# Side chains at a minibinder interface with a heme NO-binding protein

The target was a heme NO-binding protein from an unclassified Paracoccus, possibly a single domain of it: MISFLSRSVEAFLRHTYGRTFAEGTGAAPDRQAIDGDAMGFVLPLLQAAGAQLHKPVEELTEDWAAWLARHEAVRRLLRFSGAEFRDFIAALGELPGRVRMVLPANAPPRVRVVPQGEGPQQLVVEGADIWAHFLAGMVRAMADDYGSLALVSVEGSTVMVDVSLDRFVSGRGFDLVSDVA

The starting design was a 71-residue minibinder: RRRRRRGDEDDDEILEVFLYILLYVFMRRFGIGDPEELEEIREYLEENPDEYLNASDDEEFARAFSRIMRR

Co-folded model of the target and the binder:
């Protein structure tokens, strides 16, 4: 049995919806999936839980990812990207490759961080669309952790992150620097 | 961390141990994190070695972790 991802989904469901809920699904990871996508192994679990909760599997996947990102070990791992939320966003282009170097059998798909100077950041998941929902949940949790206000949405395989941060501009008025120099 | 656990809390501890193994391997593999953080995590993991084996279904991950712990 693939135990890491399945254990994390089961723990998420148990802690969020109660311990009796997780045992009632009867679904198992799909070990027959030939593509080997790690999400494909646990998607039946999420789909069964979603059916019982009357909750879209996309929303449940976002909640699972956010729950996982709030674990101290995961949070600490993700914070190595840097001191600011924008450092974390920029690092998402490298993170799947780094995870693959540590967990080669359970690597998430590549994420392309689209270069943009202004406007919302686009993060393109190069894999099944459900991974975009996982990414969105993780991004929302990390925005909260960094203290950033971010609007996160998903369109197909693309996560849109709109960061309208001006709460950190307080108090430091633009002193005219004397142009004497 | 104490060793007397029973029932469903063991599953939560197994996940927690796995997440700290992942963090430790990540820090060691990429040369990041404070030495004090690494030592704290290493001590935690040395107190729970059997649980780390149960938490890892990935043979390559388990081998990578074993190599790092020998250093």
């Amino acid at each position: 049995m693939i135990s890491f991802l399945s254990r994390s989904v089961e723990a998420f469901l148990r802690h969020t919806y109660g311990r009796t809920f997780a045992e009632g699904t009867g679904a198992a990871p799909d070990r027959q999936a030939i593509d080997g996508d790690a999400m494909g192994f646990v998607l039946p679990l999420l789909q069964a839980a979603g059916a019982q909760l009357h909750k879209p599997v996309e929303e449940l996947t976002e909640d699972w990812a956010a729950w996982l990102a709030r674990h101290e070990a995961v949070r600490r791992l993700l914070r190595f990207s840097g001191a600011e939320f924008r450092d974390f966003i920029a690092a998402l282009g490298e993170l799947p490759g780094r995870v693959r170097m540590v967990l080669p059998a359970n690597a998430p798909p590549r994420v392309r961080v689209v270069p943009q100077g202004e406007g919302p950041q686009q993060l393109v998941v190069e894999g099944a669309d459900i991974w975009a929902h996982f990414l969105a949940g993780m991004v929302r949790a990390m925005a909260d952790d960094y203290g950033s206000l971010a609007l996160v949405s998903v369109e197909g395989s693309t996560v849109m992150v709109d960061v309208s941060l001006d709460r950190f501009v307080s108090g430091r008025g633009f002193d005219l620097v004397s142009d004497v120099a | 961390r104490r060793r007397r656990r029973r029932g469903d809390e063991d599953d939560d501890e197994i996940l927690e141990v796995f997440l700290y193994i992942l963090l430790y391997v990540f820090m060691r593999r990429f040369g990041i994190g404070d030495p004090e953080e690494l030592e704290e995590i290493r001590e935690y993991l040395e107190e729970n070695p059997d649980e780390y084996l149960n938490a890892s279904d990935d043979e390559e991950f388990a081998r990578a972790f074993s190599r790092i712990m020998r250093r």

The binder's first helix lay along a mostly helical site. Its middle met the target's hydrophobic F4, V74, L77 and L103, its early aspartates faced the target's R7 and R14, and its far end reached R98, M101 and V102.

All structures and binding effects here were model predictions, and experiments might show otherwise. Each mutant carried one binder substitution and was compared with the parent, meaning the best design up to that point.

## Helix 1 against M101 and L77

The first mutant, R29Q, replaced an arginine that rested on the target's M101. Introducing it left the predicted affinity about the same, and the parent stayed. Q29 lay against the target's V102 instead, suggesting that neither the positive charge nor the M101 contact mattered much.

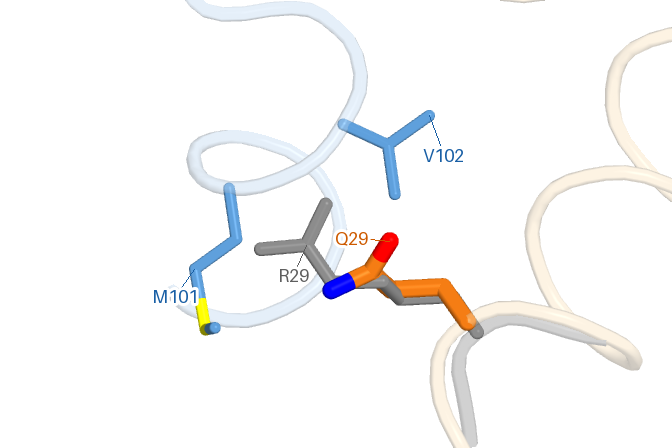
R29Q beside the target's M101 and V102, with the old side chain in gray, the new one in orange and target residues in blue. Throughout, dashed lines are the polar contacts of just the one model drawn; the text counts only contacts that most of the models share.

L23A shortened a leucine that touched the target's A73, R76 and L77. In this binder, it reduced predicted binding and was not kept. A23 reached only L77, so a methyl group probably left too much of the patch uncovered.

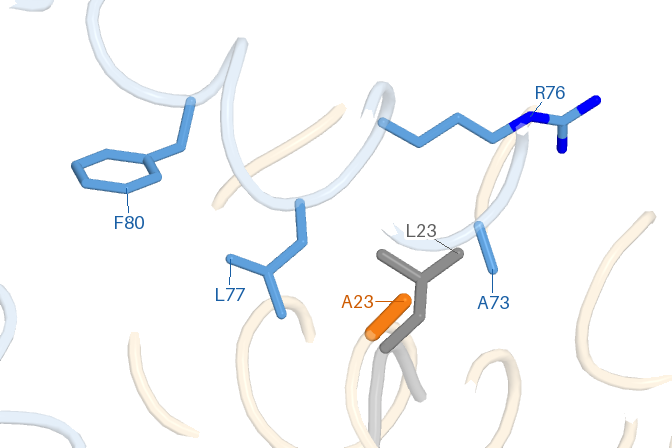
L23A with the target's A73, R76, L77 and F80.

L22I rearranged a side chain that sat against the target's L77 and L103. The variant was predicted to bind far less tightly than the parent and was discarded. I22 kept L103 but exchanged L77 for F4, and the salt bridge from the binder's E37 to the target's R76 disappeared. Isoleucine branches closer to the backbone than leucine, which may have unsettled the surrounding fit.

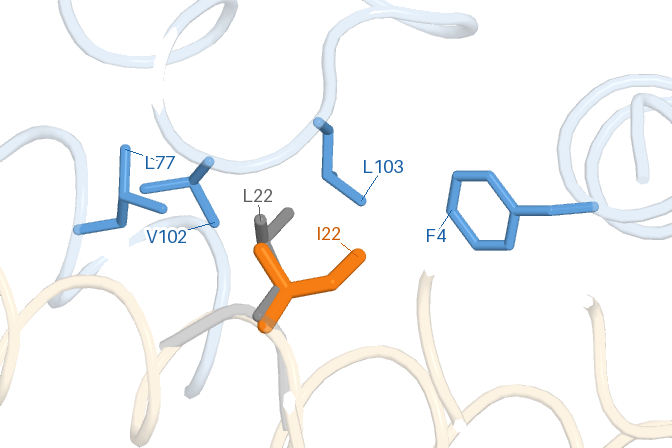
L22I with the target's F4, L77, V102 and L103.

F26Q put an amide in place of a ring that contacted the target's L77, L95 and R98. With it, the computed affinity fell sharply, and the parent was retained. The mutant could not be placed reliably on the target, so its contacts were unknown. Glutamine was presumably a poor substitute for a broad ring among leucines.

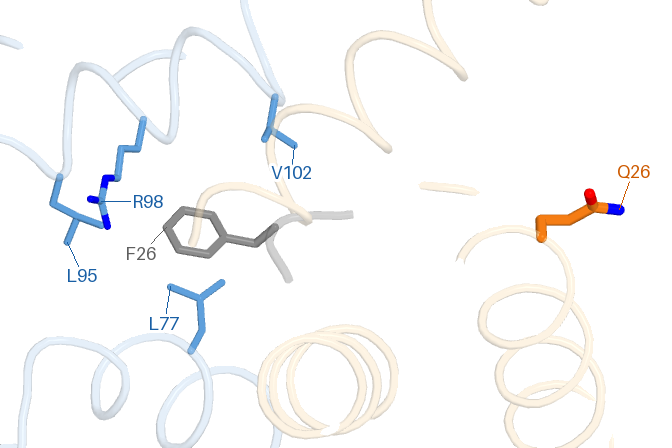
F26Q laid onto the parent's pose, with the target's L77, L95, R98 and V102.

## Around F4, L77 and R7

F18M replaced a ring that leaned on the target's F4. Introducing it raised the predicted affinity, and this mutant became the parent. M18 touched both F4 and R7 of the target. The binder also gained hydrogen bonds from the S56 backbone to R7 and from D58 to the F4 backbone, while losing one from D57 to the target's S3. Flexible methionine may have let the neighboring parts settle more comfortably.

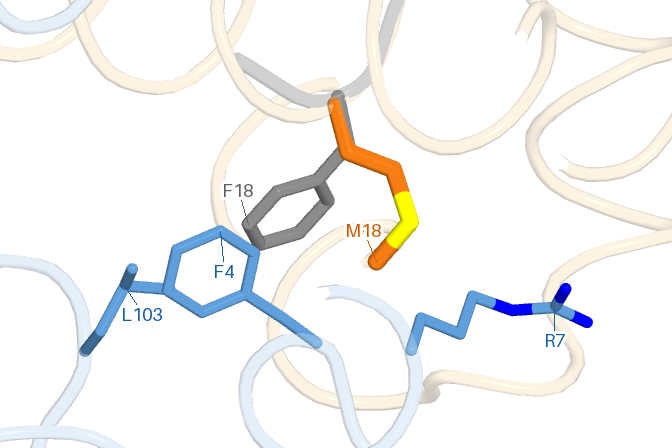
F18M with the target's F4, R7 and L103.

L23V trimmed a leucine that now touched the target's F80 as well as A73, R76 and L77. In this binder, it weakened modelled binding and was dropped. V23 held the other contacts but lost R76. As with alanine, the side chain seemed unable to match leucine's fit.

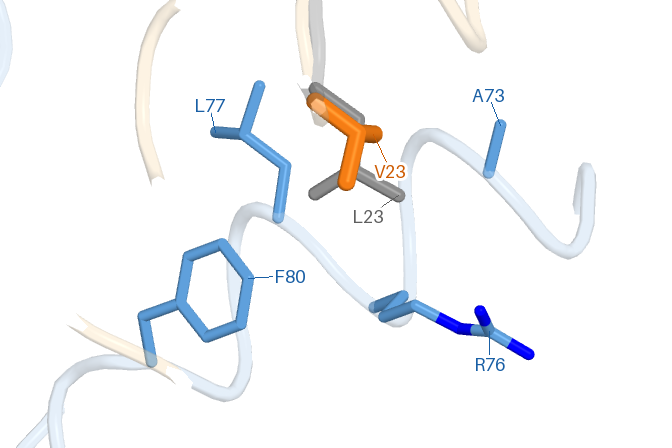
L23V with the target's A73, R76, L77 and F80.

D11W replaced an aspartate that formed a salt bridge with the target's R7. The variant was expected to bind less tightly than the parent, which remained in place. W11 lay on the target's E10, A11 and R14, but the R7 bridge was gone, as were links from the binder's D8 and D12 to the target's R19 and H15. The larger side chain probably disturbed this polar network.

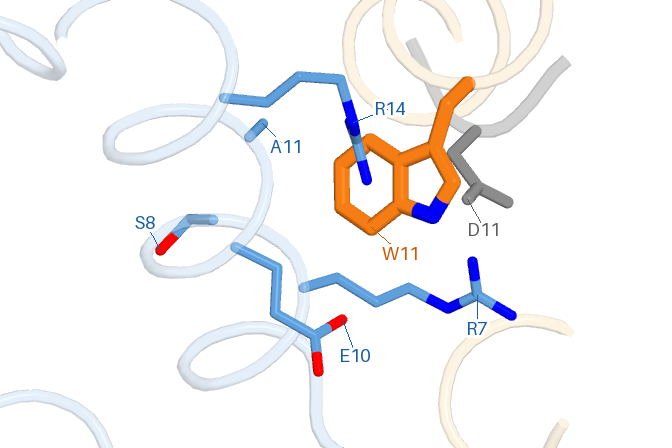
D11W with the target's R7, S8, E10, A11 and R14.

L19Q changed a leucine nestled among the target's F4, L68, H71 and V74. With this substitution, predicted affinity dropped steeply, and the mutant was rejected. Q19 still reached all but L68, although the hydrogen bonds from the binder's S56 and D58 were lost. An amide in such hydrophobic surroundings likely gave up water without finding a good partner.

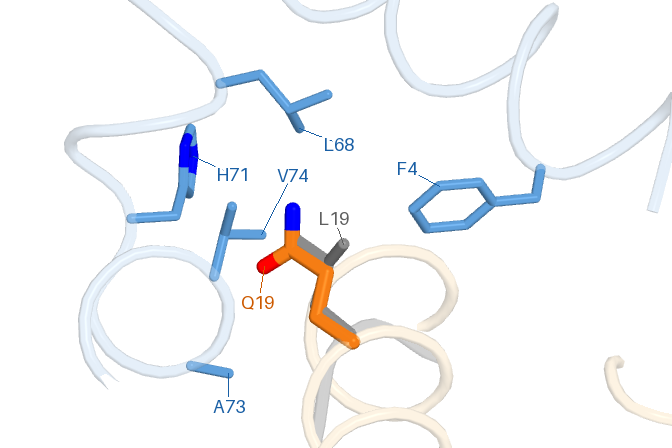
L19Q with the target's F4, L68, H71, A73 and V74.

## The M101 and H71 edges

R29S removed an arginine that, in the current parent, hydrogen-bonded to the backbone of the target's M101. Introducing it kept the computed affinity roughly level, so the parent was unchanged. S29 only grazed the target's V102. Together with R29Q, this suggested that the position contributed little.

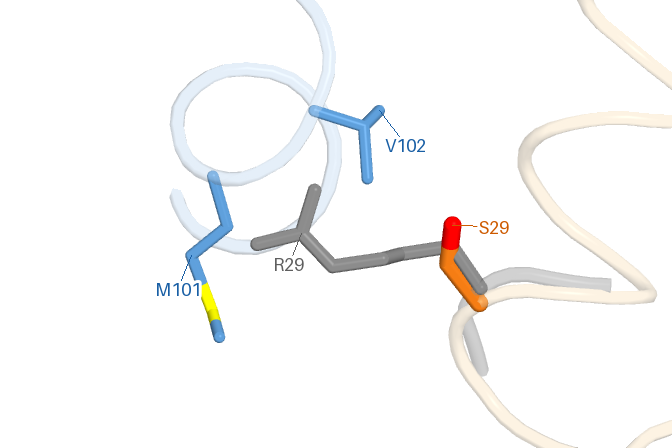
R29S with the target's M101 and V102.

F30G removed a ring that covered the target's R98, M101 and V102. In this binder, it greatly reduced predicted binding and was not adopted. No dependable pose emerged. Losing the ring's packing was a plausible cause, and glycine's flexibility may also have loosened the end of the helix.

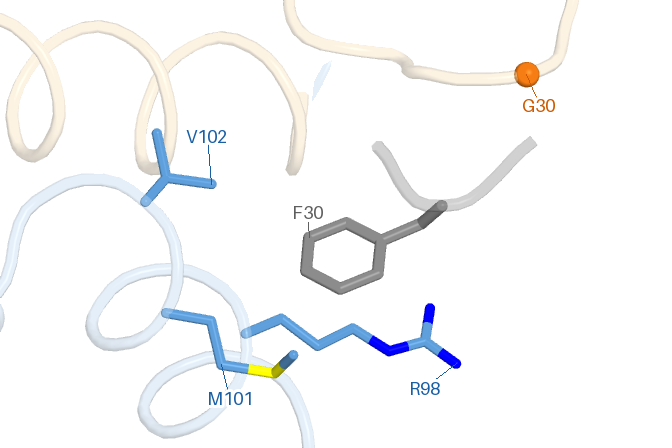
F30G laid onto the parent's pose, with the target's R98, M101 and V102.

E16H altered a glutamate that only brushed the target's H71. The variant was modelled as binding less tightly than the parent and was set aside. H16 both lay against H71 and hydrogen-bonded to it, but the binder lost its E40 salt bridge to the target's R76 and the S56 and D58 hydrogen bonds. The local gain apparently cost more elsewhere.

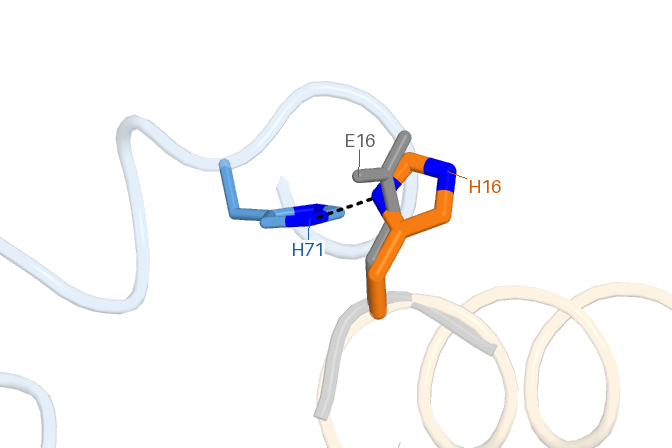
E16H with the target's H71.

## The hydrophobic face and its charged border

L23I swapped the leucine on the target's A73, R76, L77 and F80 for its isomer. With it, the expected affinity fell, and the parent stood. I23 touched the same residues, while the binder's M18 and L19 lost touch with the target's R7 and L68, respectively. Since alanine and valine had also fared worse, leucine's particular shape seemed to matter as well as its size.

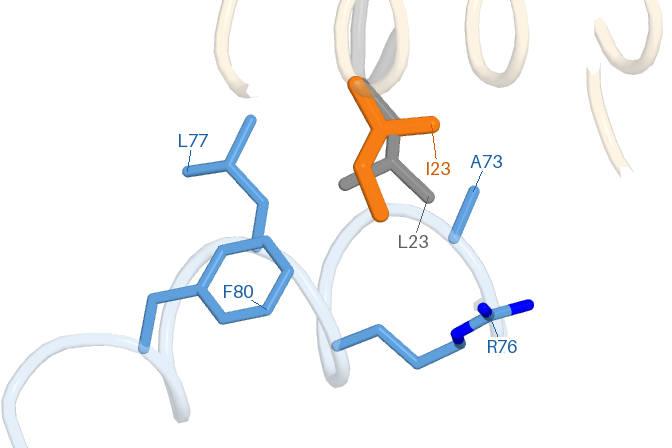
L23I with the target's A73, R76, L77 and F80.

F26Y added a hydroxyl to the ring lying on the target's L77, L95, R98 and V99. Introducing it increased the predicted affinity, and this mutant became the parent, carrying F18M along. Y26 kept all but V99, and the binder's R29 and F61 gained contacts with the target's V102 and N106, respectively. Unlike glutamine, tyrosine preserved the ring, which probably mattered. No hydrogen bond appeared for the hydroxyl, however, and the contacts did not clearly explain the gain.

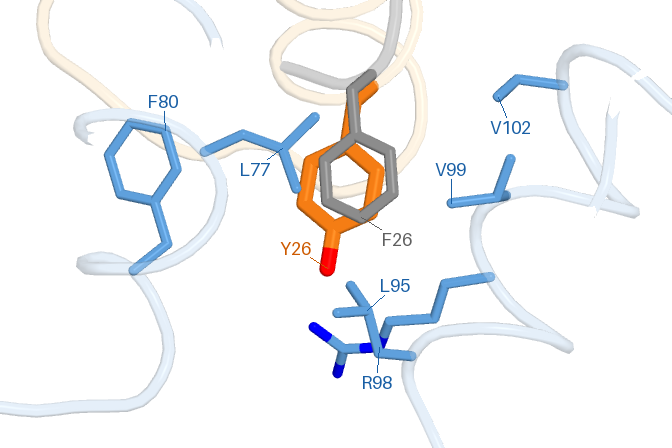
F26Y with the target's L77, F80, L95, R98, V99 and V102.

L19M exchanged the leucine touching the target's F4, H71 and V74 for an unbranched side chain. In this binder, it lowered computed binding and was not carried forward. M19 met the same residues, but the binder's E60 lost its hold on the target's loop from L103 to A105. The penalty was milder than with glutamine, suggesting that the position favored a nonpolar side chain, and leucine's shape in particular.

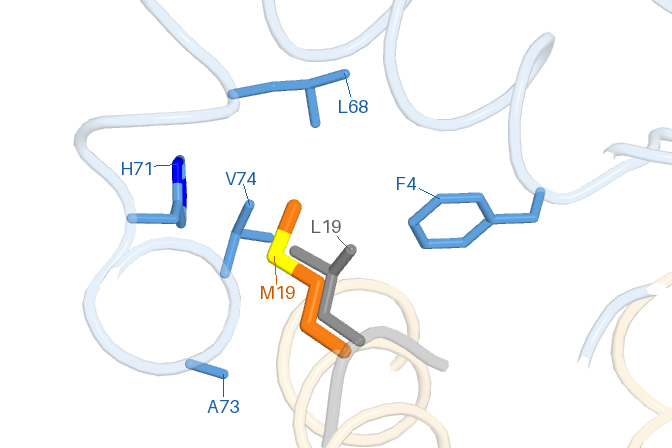
L19M with the target's F4, L68, H71, A73 and V74.

F30N placed a small amide where the ring rested on the target's R98 and M101. The variant was predicted to bind far less tightly than the parent and was discarded. N30 retained only R98, and the contacts that R29 and F61 had just gained disappeared. Like F30G, this pointed to a need for a large nonpolar surface.

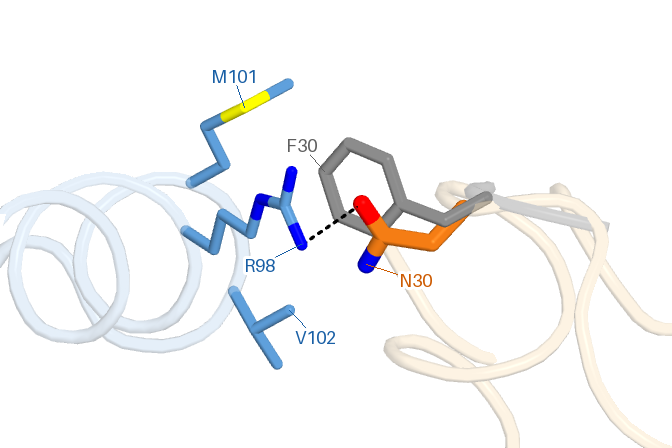
F30N with the target's R98, M101 and V102.

D11E lengthened the aspartate paired with the target's R7 by one carbon. With it, the modelled affinity fell sharply, and the parent was kept. E11 still formed the salt bridge, but the pose shifted: the binder's L15 left the target's F4, and its E60 left L103 and P104. Charge alone was evidently insufficient, and aspartate's short reach probably suited the spacing better than glutamate or tryptophan did.

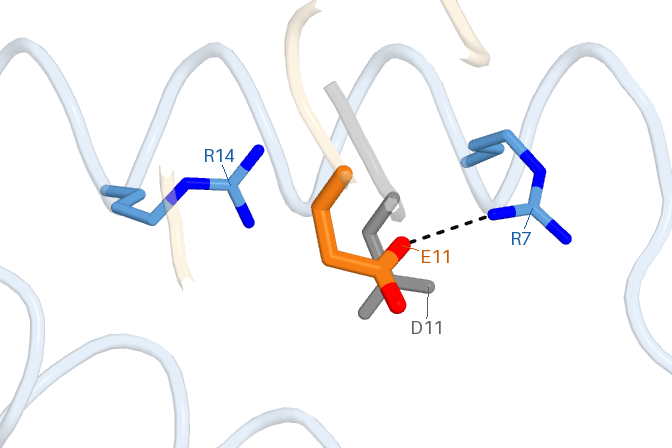
D11E with the target's R7 and R14.

## The whole interface

The best design combined F18M and F26Y, and its predicted binding was far better than that of the starting design, with a confidently modelled interface: RRRRRRGDEDDDEILEVMLYILLYVYMRRFGIGDPEELEEIREYLEENPDEYLNASDDEEFARAFSRIMRR

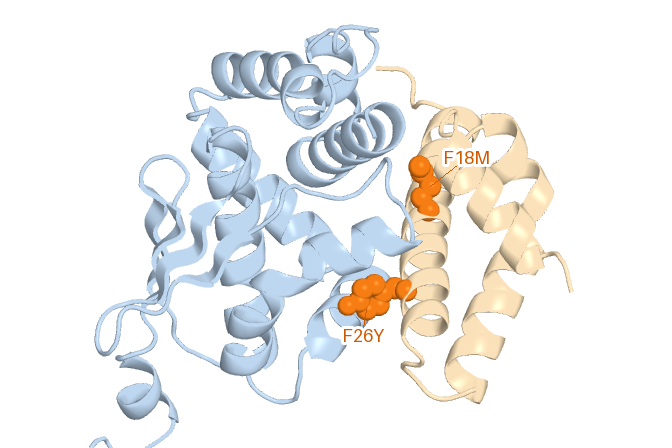
The final complex, with the target in pale blue, the binder in pale orange and the side chains that differ from the start as orange spheres.

For this target, the predictions favored a helix with a closely fitted hydrophobic face. They preferred leucine at binder positions 19, 22 and 23, covering the target's F4, V74, L77 and L103, and flexible methionine at 18 beside F4. They also favored aromatic rings at 26 and 30, with tyrosine against the target's L77, L95 and R98, and phenylalanine against R98 and M101. At the charged border, they preferred a short acid, D11, opposite the target's R7. Position 29 tolerated both smaller polar residues tried.

The predictions argued against amides at 19, 26 and 30, glycine at 30, branching near the backbone at 22 and 23, and shortening at 23. They also disfavored methionine at 19, larger side chains at 11 and histidine at 16, where keeping or adding a local contact did not make up for losses elsewhere in the interface.